User: The target is a DUF1684 domain-containing protein from Actinomycetes.

Target sequence: MTLADTVTDVDAFARDWENWHETLEEGRRAPHGFLAYAGFHVLGAEPRRFDGVPGAWSTGEGGPVVELADGETLVIGGTPVTGRHEYGVIGERTFHSADHVTPEHGHVVVELSRRGGQDIVRPLRPDHVLRVGYRGTPAYAPDPRWVIEAVFEREQPRDIPISAAIPEITHTHSTPGRVRFTVDGASYALTLISRGPRVATLLFRDATSGVTTYAASRTLAVPLPDDSSDRVVLDFNRATNLQCAYTDYSPCPLAPPENHLPFAVEAGEKIPLDRTS

Starting minibinder: MDFLIVREIMQKYPSPYDLDDFLEEFEDYFLDEYLEDFDLDDFFDPEEYEELLKKYKQQAEDFYLEHLFF

The predicted pose of the binder on its target:
């Protein structure tokens, strides 16, 4: 490969990365994405009301309940609901949306979800200052040296506890195994978290964490090979921030201790420009 | 893209192992919306359609997998 070929490959690599990152950033700016979260309310047995959220919300053995006061309406599954609405027991990692159109905040979505064994209500407001003021996320210039070949070490699927950014929540995630790679002659094996049949997530920290990149964890999507191959590619240029880098209203999973790399991964997204809650 | 319809579709598919079924329903929705807006009916441009579908399908997939866990 000549110097001219190297520069040309680097330019094409950078353009592909920029196109990918622009698509990611466009998705982040969506009106009902995580930048619109305006609260994080853990439900208990006593009915409670939350600012900007219709109804009194509670949960128990029978699952979440909302009791709407006279004049309050939510749209659930396309149907206006008044009075008492019972959700039934909801599953871990599920969510349910209810629509609430207001003159003050436009189309608010009231999201009910179960995370770490807790039933949680979060309003999404498209006019939230975090969303409307979002200026994008800085990143390292993409560099082909951070495209690393690795070996997927398959393991019997098992559940592992993963700490969350919100201390009261502990996640349970499935792991399909580890990825192994070499940097400067040293071997590393990092634990993956399953994201369904075709993709896993690599949650990691490194020497840039808390210096140029988000202090807690960054994530890398890892497409899993089929049974005929153990080869995977780790493109750390595509490491991204989790929602909790931007907002206090997301219980993001954090990197397990074995995924704390002792060297600087000078690639991927950096500390966000703005953070409000 | 506004994720309202994605949120509606994904409630039917609460497991990450339902990803392909989710994406199939999203693609059916996207085609219907694209053709409805194309009521002027001069030309269907398959390259433009496929590029838009690829982008929005990726955004929908990313939203789906992320929001099942956050």
């Amino acid at each position: 490969m000549t110097l001219a070929d190297t520069v040309t490959d680097v330019d094409a690599f950078a353009r592909d990365w920029e196109n990918w990152h622009e698509t990611l950033e466009e998705g982040r700016r969506a009106p009902h994405g995580f930048l619109a979260y305006a609260g994080f309310h853990v439900l208990g047995a006593e009915p409670r009301r939350f600012d900007g959220v219709p109804g009194a919300w509670s949960t128990g053995e029978g699952g979440p309940v909302v009791e709407l006061a006279d004049g309050e309406t939510l749209v659930i599954g396309g149907t206006p609901v008044t009075g008492r609405h019972e959700y039934g027991v909801i599953g871990e990692r599920t969510f349910h949306s209810a629509d609430h159109v207001t003159p003050e905040h436009g189309h608010v979505v009231v999201e009910l979800s179960r995370r770490g064994g807790q039933d949680i209500v979060r309003p999404l407001r498209p006019d939230h200052v975090l969303r409307v003021g979002y200026r994008g996320t800085p990143a390292y210039a993409p560099d082909p040296r951070w495209v690393i070949e690795a070996v997927f070490e398959r393991e019997q699927p098992r559940d592992i506890p993963i700490s969350a950014a919100i201390p009261e929540i502990t996640h349970t995630h499935s792991t399909p195994g580890r990825v192994r790679f070499t940097v400067d002659g040293a071997s590393y094996a990092l634990t993956l978290i399953s994201r369904g049949p075709r993709v896993a997530t690599l949650l990691f920290r490194d020497a840039t964490s808390g210096v140029t990149t988000y202090a807690a964890s960054r994530t890398l999507a890892v497409p899993l090979p089929d049974d005929s191959s153990d080869r995977v590619v780790l493109d750390f240029n595509r490491a991204t921030n989790l929602q909790c880098a931007y907002t206090d209203y997301s219980p993001c999973p954090l990197a397990p201790p074995e995924n704390h790399l002792p060297f600087a991964v000078e690639a991927g997204e950096k500390i966000p420009l703005d953070r409000t809650s | 893209m506004d994720f309202l319809i994605v949120r509606e579709i994904m409630q039917k598919y609460p497991s990450p192992y339902d990803l392909d079924d989710f994406l199939e329903e999203f693609e059916d929705y996207f085609l219907d919306e694209y053709l409805e807006d194309f009521d002027l009916d001069d030309f269907f441009d398959p390259e433009e359609y496929e590029e838009l579908l690829k982008k929005y399908k990726q955004q929908a997939e990313d939203f789906y997998l992320e929001h099942l866990f956050f």

Expert: All structures and outcomes here come from a structure prediction model, and none has been tested experimentally.

User: How does the first trial fare, with binder mutations Q59D+F63Y in helix 3?

Expert: It ranks lower than the start. Gln59 packs against the target's Thr23 and hydrogen bonds to its backbone and to Glu26. The shorter Asp only grazes Thr23, and its negative charge may be unwelcome near Glu26. Tyr63 adds a hydrogen bond to the backbone of target His32, where Phe makes little contact, but the pair is not kept.

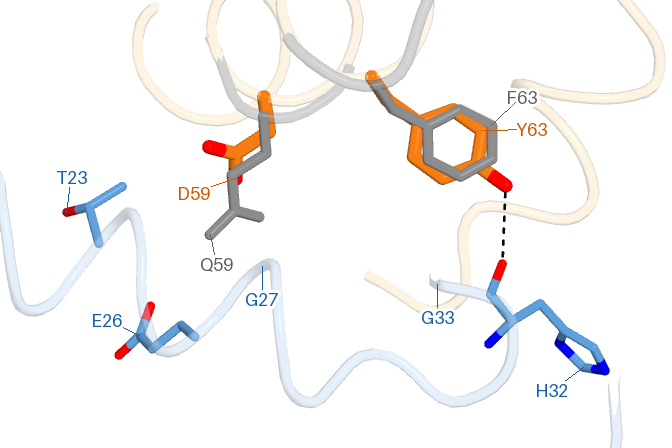
Q59D+F63Y near target Thr23, Glu26 and His32, with old side chains gray, new ones orange and target residues blue. Throughout, dashed lines are the polar contacts of just the one model drawn; only those that persist from model to model count as bonds in the text.

User: What about L19A+Q59D?

Expert: Predicted affinity decreases, so the start stays the best design so far. Binder position 19, in helix 2, only brushes the target as Leu or Ala, while Asp59 loses all of Gln's steady contacts. Asp59 is the likely culprit, being common to both trials, though it never appears alone.

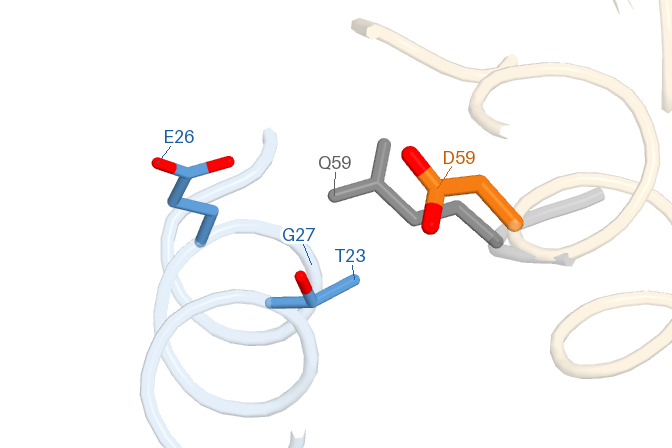
Q59D beside target Thr23, Glu26 and Gly27.

User: And K55R+F70M?

Expert: This ranks higher and becomes the best design so far. Arg55, in helix 3, keeps Lys's salt bridge to target Glu26 and adds packing on Thr23. At the binder's C-terminus, flexible Met70 lies against target Gln243, Cys252 and Pro253 as Phe does, but leaves Leu242, and its backbone hydrogen bond shifts from Arg122 to Arg115. Either mutation could account for the gain.

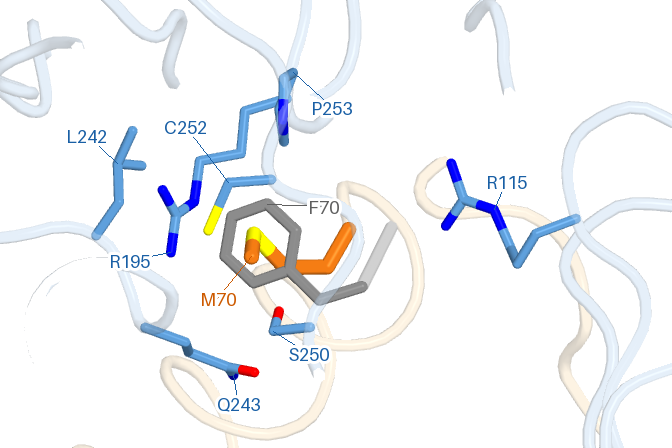
F70M among target Arg115, Leu242, Gln243, Cys252 and Pro253.

User: What does Q59E+E66K do on top of that?

Expert: It is predicted to be strongly deleterious and is dropped. The model cannot place the binder reliably, so the new contacts are unknown. Glu59 may be repelled by target Glu26, to which Gln hydrogen bonds. Lys66 reverses the charge of a helix 3 residue that packs against and hydrogen bonds to target Gln243.

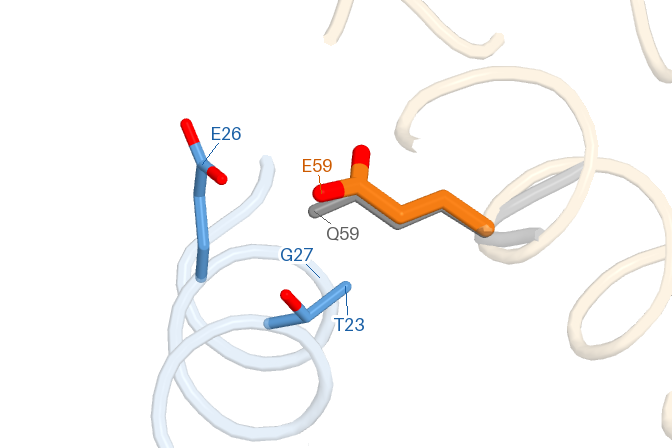
Q59E laid onto the earlier design's pose, near target Thr23, Glu26 and Gly27.

User: How about Q59V+D62H?

Expert: By the model, this is more likely to bind, and both mutations carry forward. Val59 gives up Gln's hydrogen bonds but packs on target Thr23 and Leu24. Nearby in helix 3, Asp62 hardly reaches target Arg195, whereas His62 rests on Leu24 and Thr240. Together they cover the hydrophobic Leu24, which plausibly outweighs the lost polar contacts.

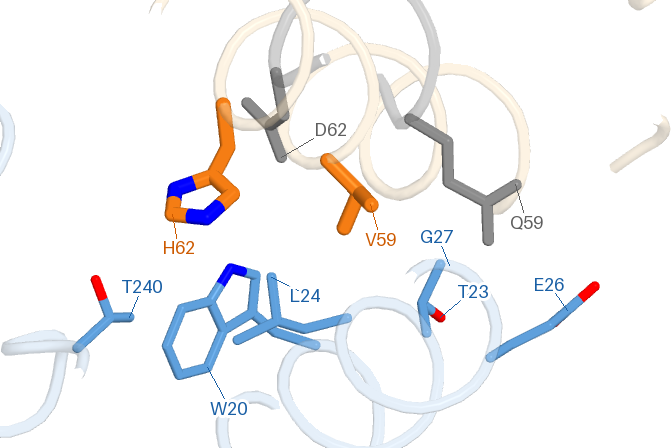
Q59V+D62H with target Thr23, Leu24 and Thr240.

User: What happens with H62N+M70F?

Expert: The design ranks lower, and neither mutation stays. The smaller Asn62 has no lasting contact, giving up His's packing on target Leu24 and Thr240. Phe70 matches Met, which in this background reaches target Leu242 and both Arg115 and Arg122. That points to the loss of His62, although binder Arg55 and Tyr56 also shed contacts.

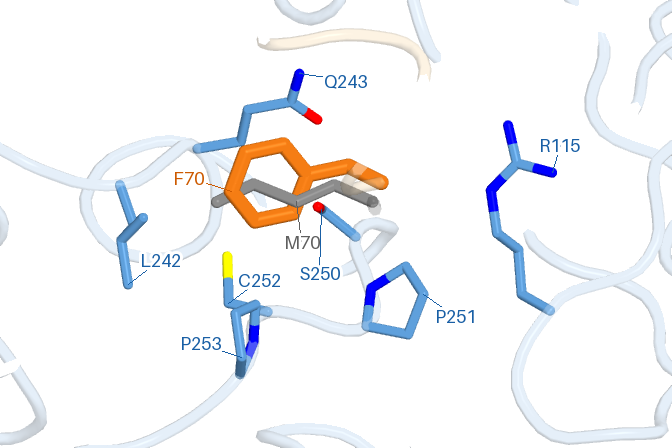
M70F beside target Leu242, Gln243, Cys252 and Pro253.

User: What about R7F+P16Q, in helices 1 and 2?

Expert: The pair is predicted to be neutral and is not kept. Arg7 packs on target Phe95, hydrogen bonds to Ser97 and forms a salt bridge with Glu111; Phe7 lies on Ala30 and Gly33 instead. Gln16 loses most of Pro's contact with target Arg93 and Arg195. New packing may offset these losses, and the salt bridge seems dispensable.

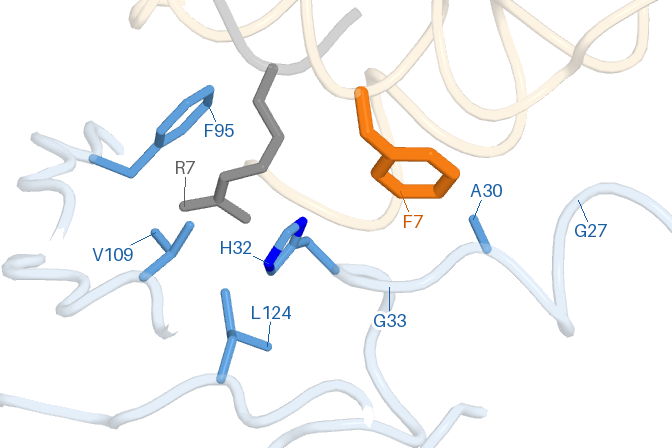
R7F near target Ala30, Gly33 and Phe95.

User: And F3W+R7Q, both in helix 1?

Expert: Predicted affinity increases, making this the best design so far. Phe3 packs on target Ala30, while the larger Trp also covers Glu26 and Gly27 and hydrogen bonds to Glu26, as its indole NH allows. Gln7 trades Arg's contacts for packing on target Ala30 and His32 and a hydrogen bond to the His32 backbone. Helix 1 seems to sit better on this stretch, though the mutations' shares are unresolved.

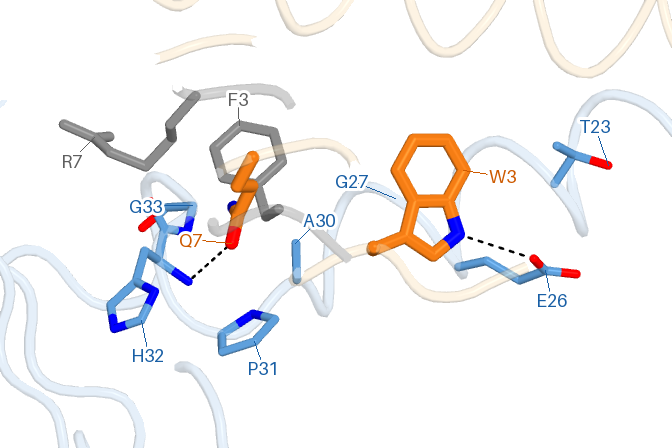
F3W+R7Q along target Glu26, Gly27, Ala30 and His32.

User: How does V59H+F63Y compare?

Expert: It ranks far lower and is discarded. His59 touches target Thr23 and Leu24 just as Val does. Phe63 is by now packed on target Leu24, Gly27 and Arg28, but Tyr only skims Gly27, Ala30 and Gly33. Binder Trp3 also loses Glu26. The added hydroxyl or the bulkier His may upset a close fit against the target helix.

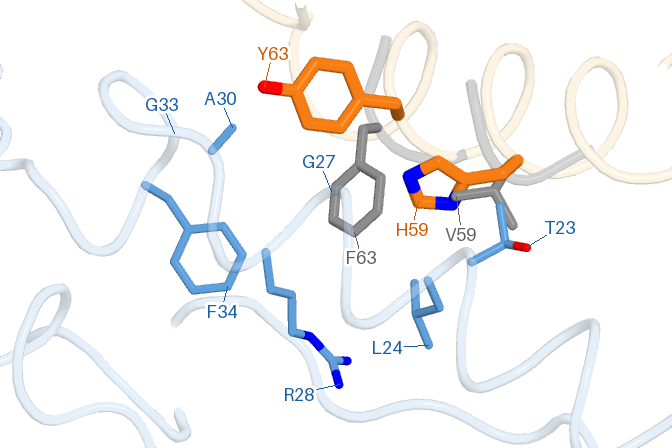
V59H+F63Y facing target Thr23, Leu24, Gly27 and Arg28.

User: What of L4I+L19M?

Expert: Predicted affinity is about the same, so the best design so far stands. In helix 1, Ile4 packs on target Pro31 as Leu does, and Met19 stays at the fringe near target Val199. Both swaps preserve hydrophobic character and similar size.

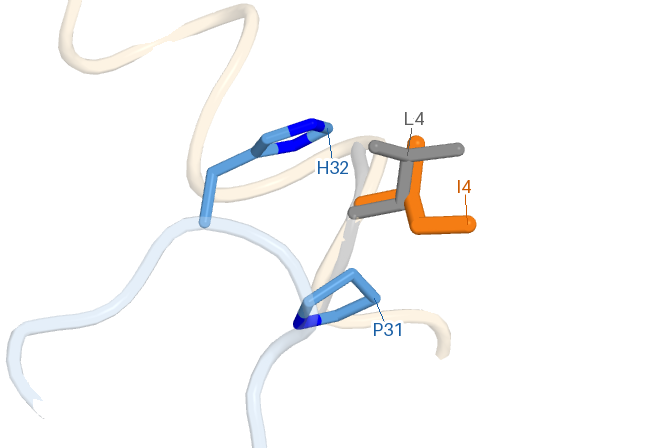
L4I next to target Pro31 and His32.

User: And L68M+F69Y, at the end of helix 3?

Expert: The ranking hardly moves, and they are not adopted. Met68 keeps Leu's packing on target Phe95 and its backbone hydrogen bond to Arg115. Tyr69 sits against target Arg93, His173 and Arg195 like Phe, so the ring appears to do the work, with the hydroxyl tolerated.

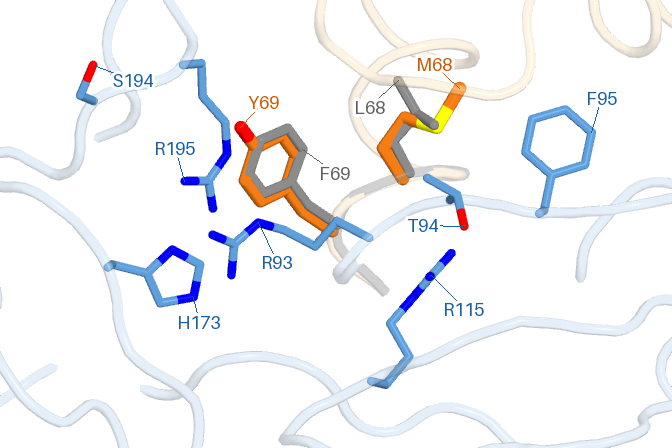
L68M+F69Y with target Arg93, Phe95, Arg115, His173 and Arg195.

User: What does F63L+M70I give?

Expert: A neutral prediction, leaving the best design so far unchanged. Leu63 keeps Phe's contact with target Gly27 but loses Leu24 and Arg28. Ile70 retains the backbone hydrogen bonds and most of Met's packing, exchanging target Leu242 for Ser250 and Pro251. Both sites seem to accept another sizeable hydrophobic residue, unless a gain masks a loss.

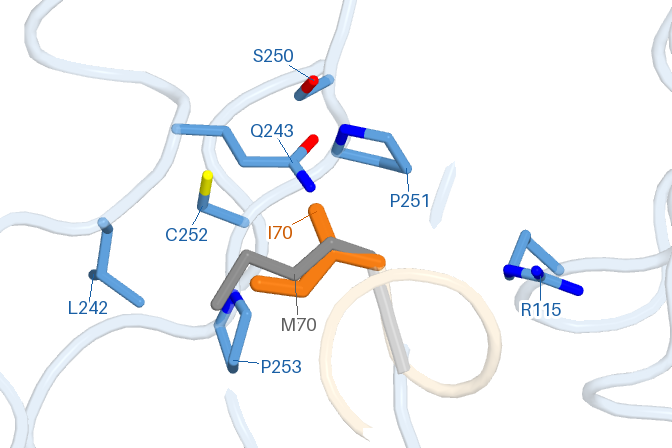
M70I among target Leu242, Ser250, Pro251, Cys252 and Pro253.

User: How about Q7R+Q11E?

Expert: It ranks about level and is set aside. Arg7 leaves target Ala30 and His32 and returns to Phe95, Ser97 and Glu111. Also in helix 1, Glu11 goes from Gln's packing on target Ser97 to hydrogen bonding with it and packing on Phe95 and His96. Helix 1 apparently has alternative contacts of similar value, which hints that Trp3 matters more than Gln7.

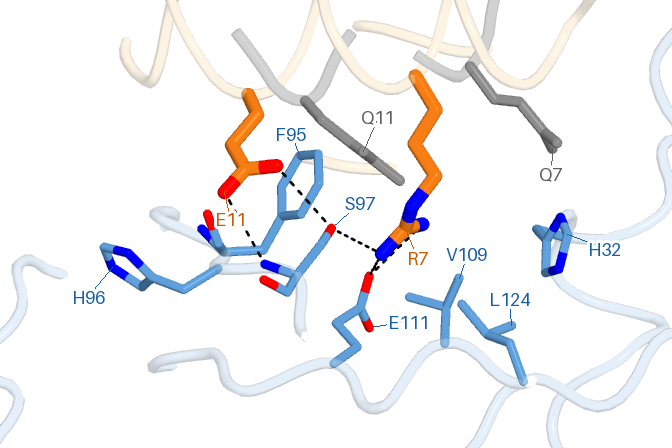
Q7R+Q11E near target His32, Phe95, His96, Ser97 and Glu111.

User: What about F63A+F69G?

Expert: The model finds this much less likely to bind, and both Phe residues stay. Ala63 is too short to keep Phe's packing on target Leu24, Gly27 and Arg28. Gly69, with no side chain, retains only glancing contact where the ring meets target Arg93, His173 and Arg195. Lost packing probably explains the drop, and glycine may also loosen the helix end.

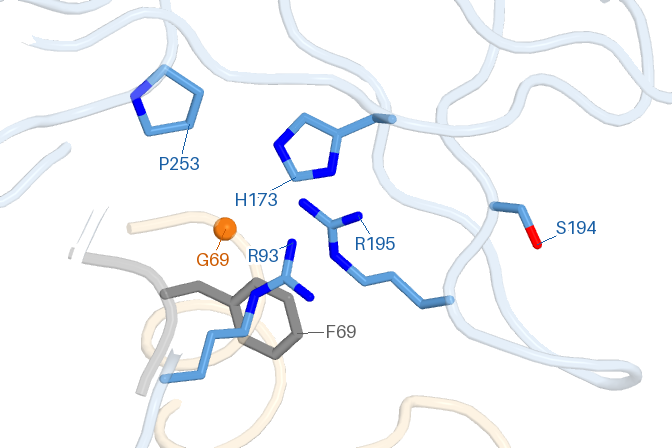
F69G beside target Arg93, His173 and Arg195.

User: And L19K+D20T, in helix 2?

Expert: Predicted affinity barely changes, and neither is carried forward. Lys19 is as peripheral as Leu. Thr20 loses Asp's salt bridge to target Arg198 and gains nothing, suggesting that this charge pair contributes little.

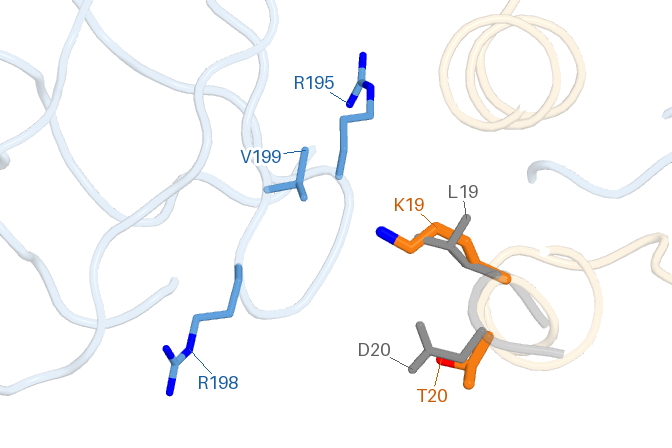
L19K+D20T near target Arg195, Arg198 and Val199.

User: How does E61H+F63A fare?

Expert: It ranks far lower and is dropped, with no dependable placement to read contacts from. His61 replaces a helix 3 Glu that forms a salt bridge with target Arg198, and Ala63 removes the ring lying on target Leu24, Gly27 and Arg28. Both Ala63 trials fall steeply, which implicates that position, though its partner mutations may contribute.

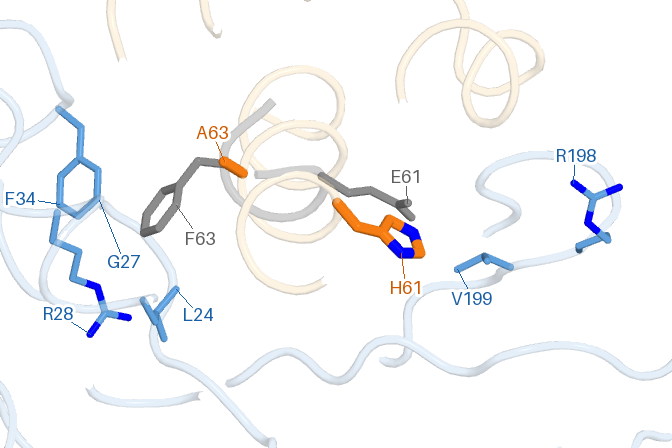
E61H+F63A with target Leu24, Gly27, Arg28 and Arg198.

User: What happens with Q11E+P14D?

Expert: The prediction is neutral, so the pair is not kept. Glu11 again hydrogen bonds to target Ser97 and packs on Phe95 and His96. In the loop after helix 1, Asp14 touches target Thr94 but loses Pro's backbone hydrogen bond to Phe95. These changes along the target strand may roughly cancel.

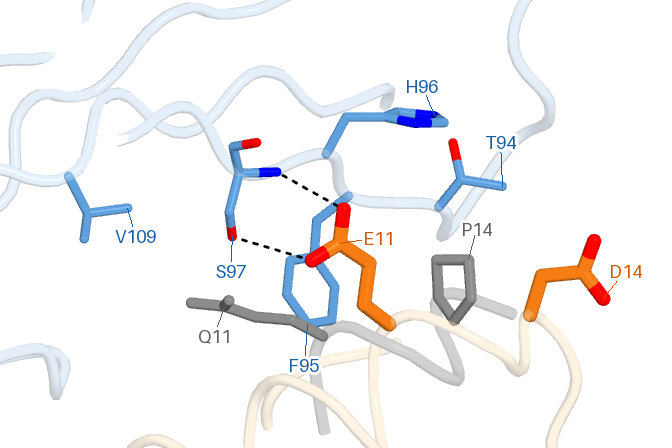
Q11E+P14D along target Thr94, Phe95, His96 and Ser97.

User: Which design is best overall?

Expert: The one carrying F3W+R7Q+K55R+Q59V+D62H+F70M. It ranks far higher than the start, and the model is confident in its interface.

Final sequence: MDWLIVQEIMQKYPSPYDLDDFLEEFEDYFLDEYLEDFDLDDFFDPEEYEELLKRYKQVAEHFYLEHLFM

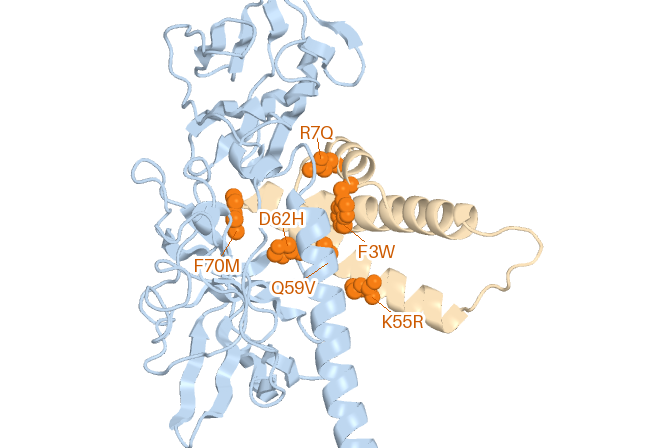
The final complex, with the target pale blue, the binder pale orange and side chains that differ from the start as orange spheres.

User: What does this target want from a binder?

Expert: The predictions favor close packing of binder helix 3 on the target helix around Thr23, Leu24 and Gly27. That means compact, nonpolar Val at 59, His at 62, and Phe or Leu at 63, with Arg55 reaching Thr23. From helix 1, Trp3 adds packing and a hydrogen bond to target Glu26.

At the binder's C-terminal end, they favor keeping Glu66 against target Gln243, Leu or Met at 68 on Phe95, an aromatic ring at 69 by Arg93, His173 and Arg195, and a hydrophobic residue at 70 by Cys252 and Pro253. Binder positions 4, 7, 11, 14, 16, 19 and 20 appear more forgiving.

The changes to avoid are acidic residues at 59, Ala or Tyr at 63 and, less certainly, His59, His61, Asn62, Lys66 and Gly69. Since every trial pairs mutations, each of these single-position preferences is an inference.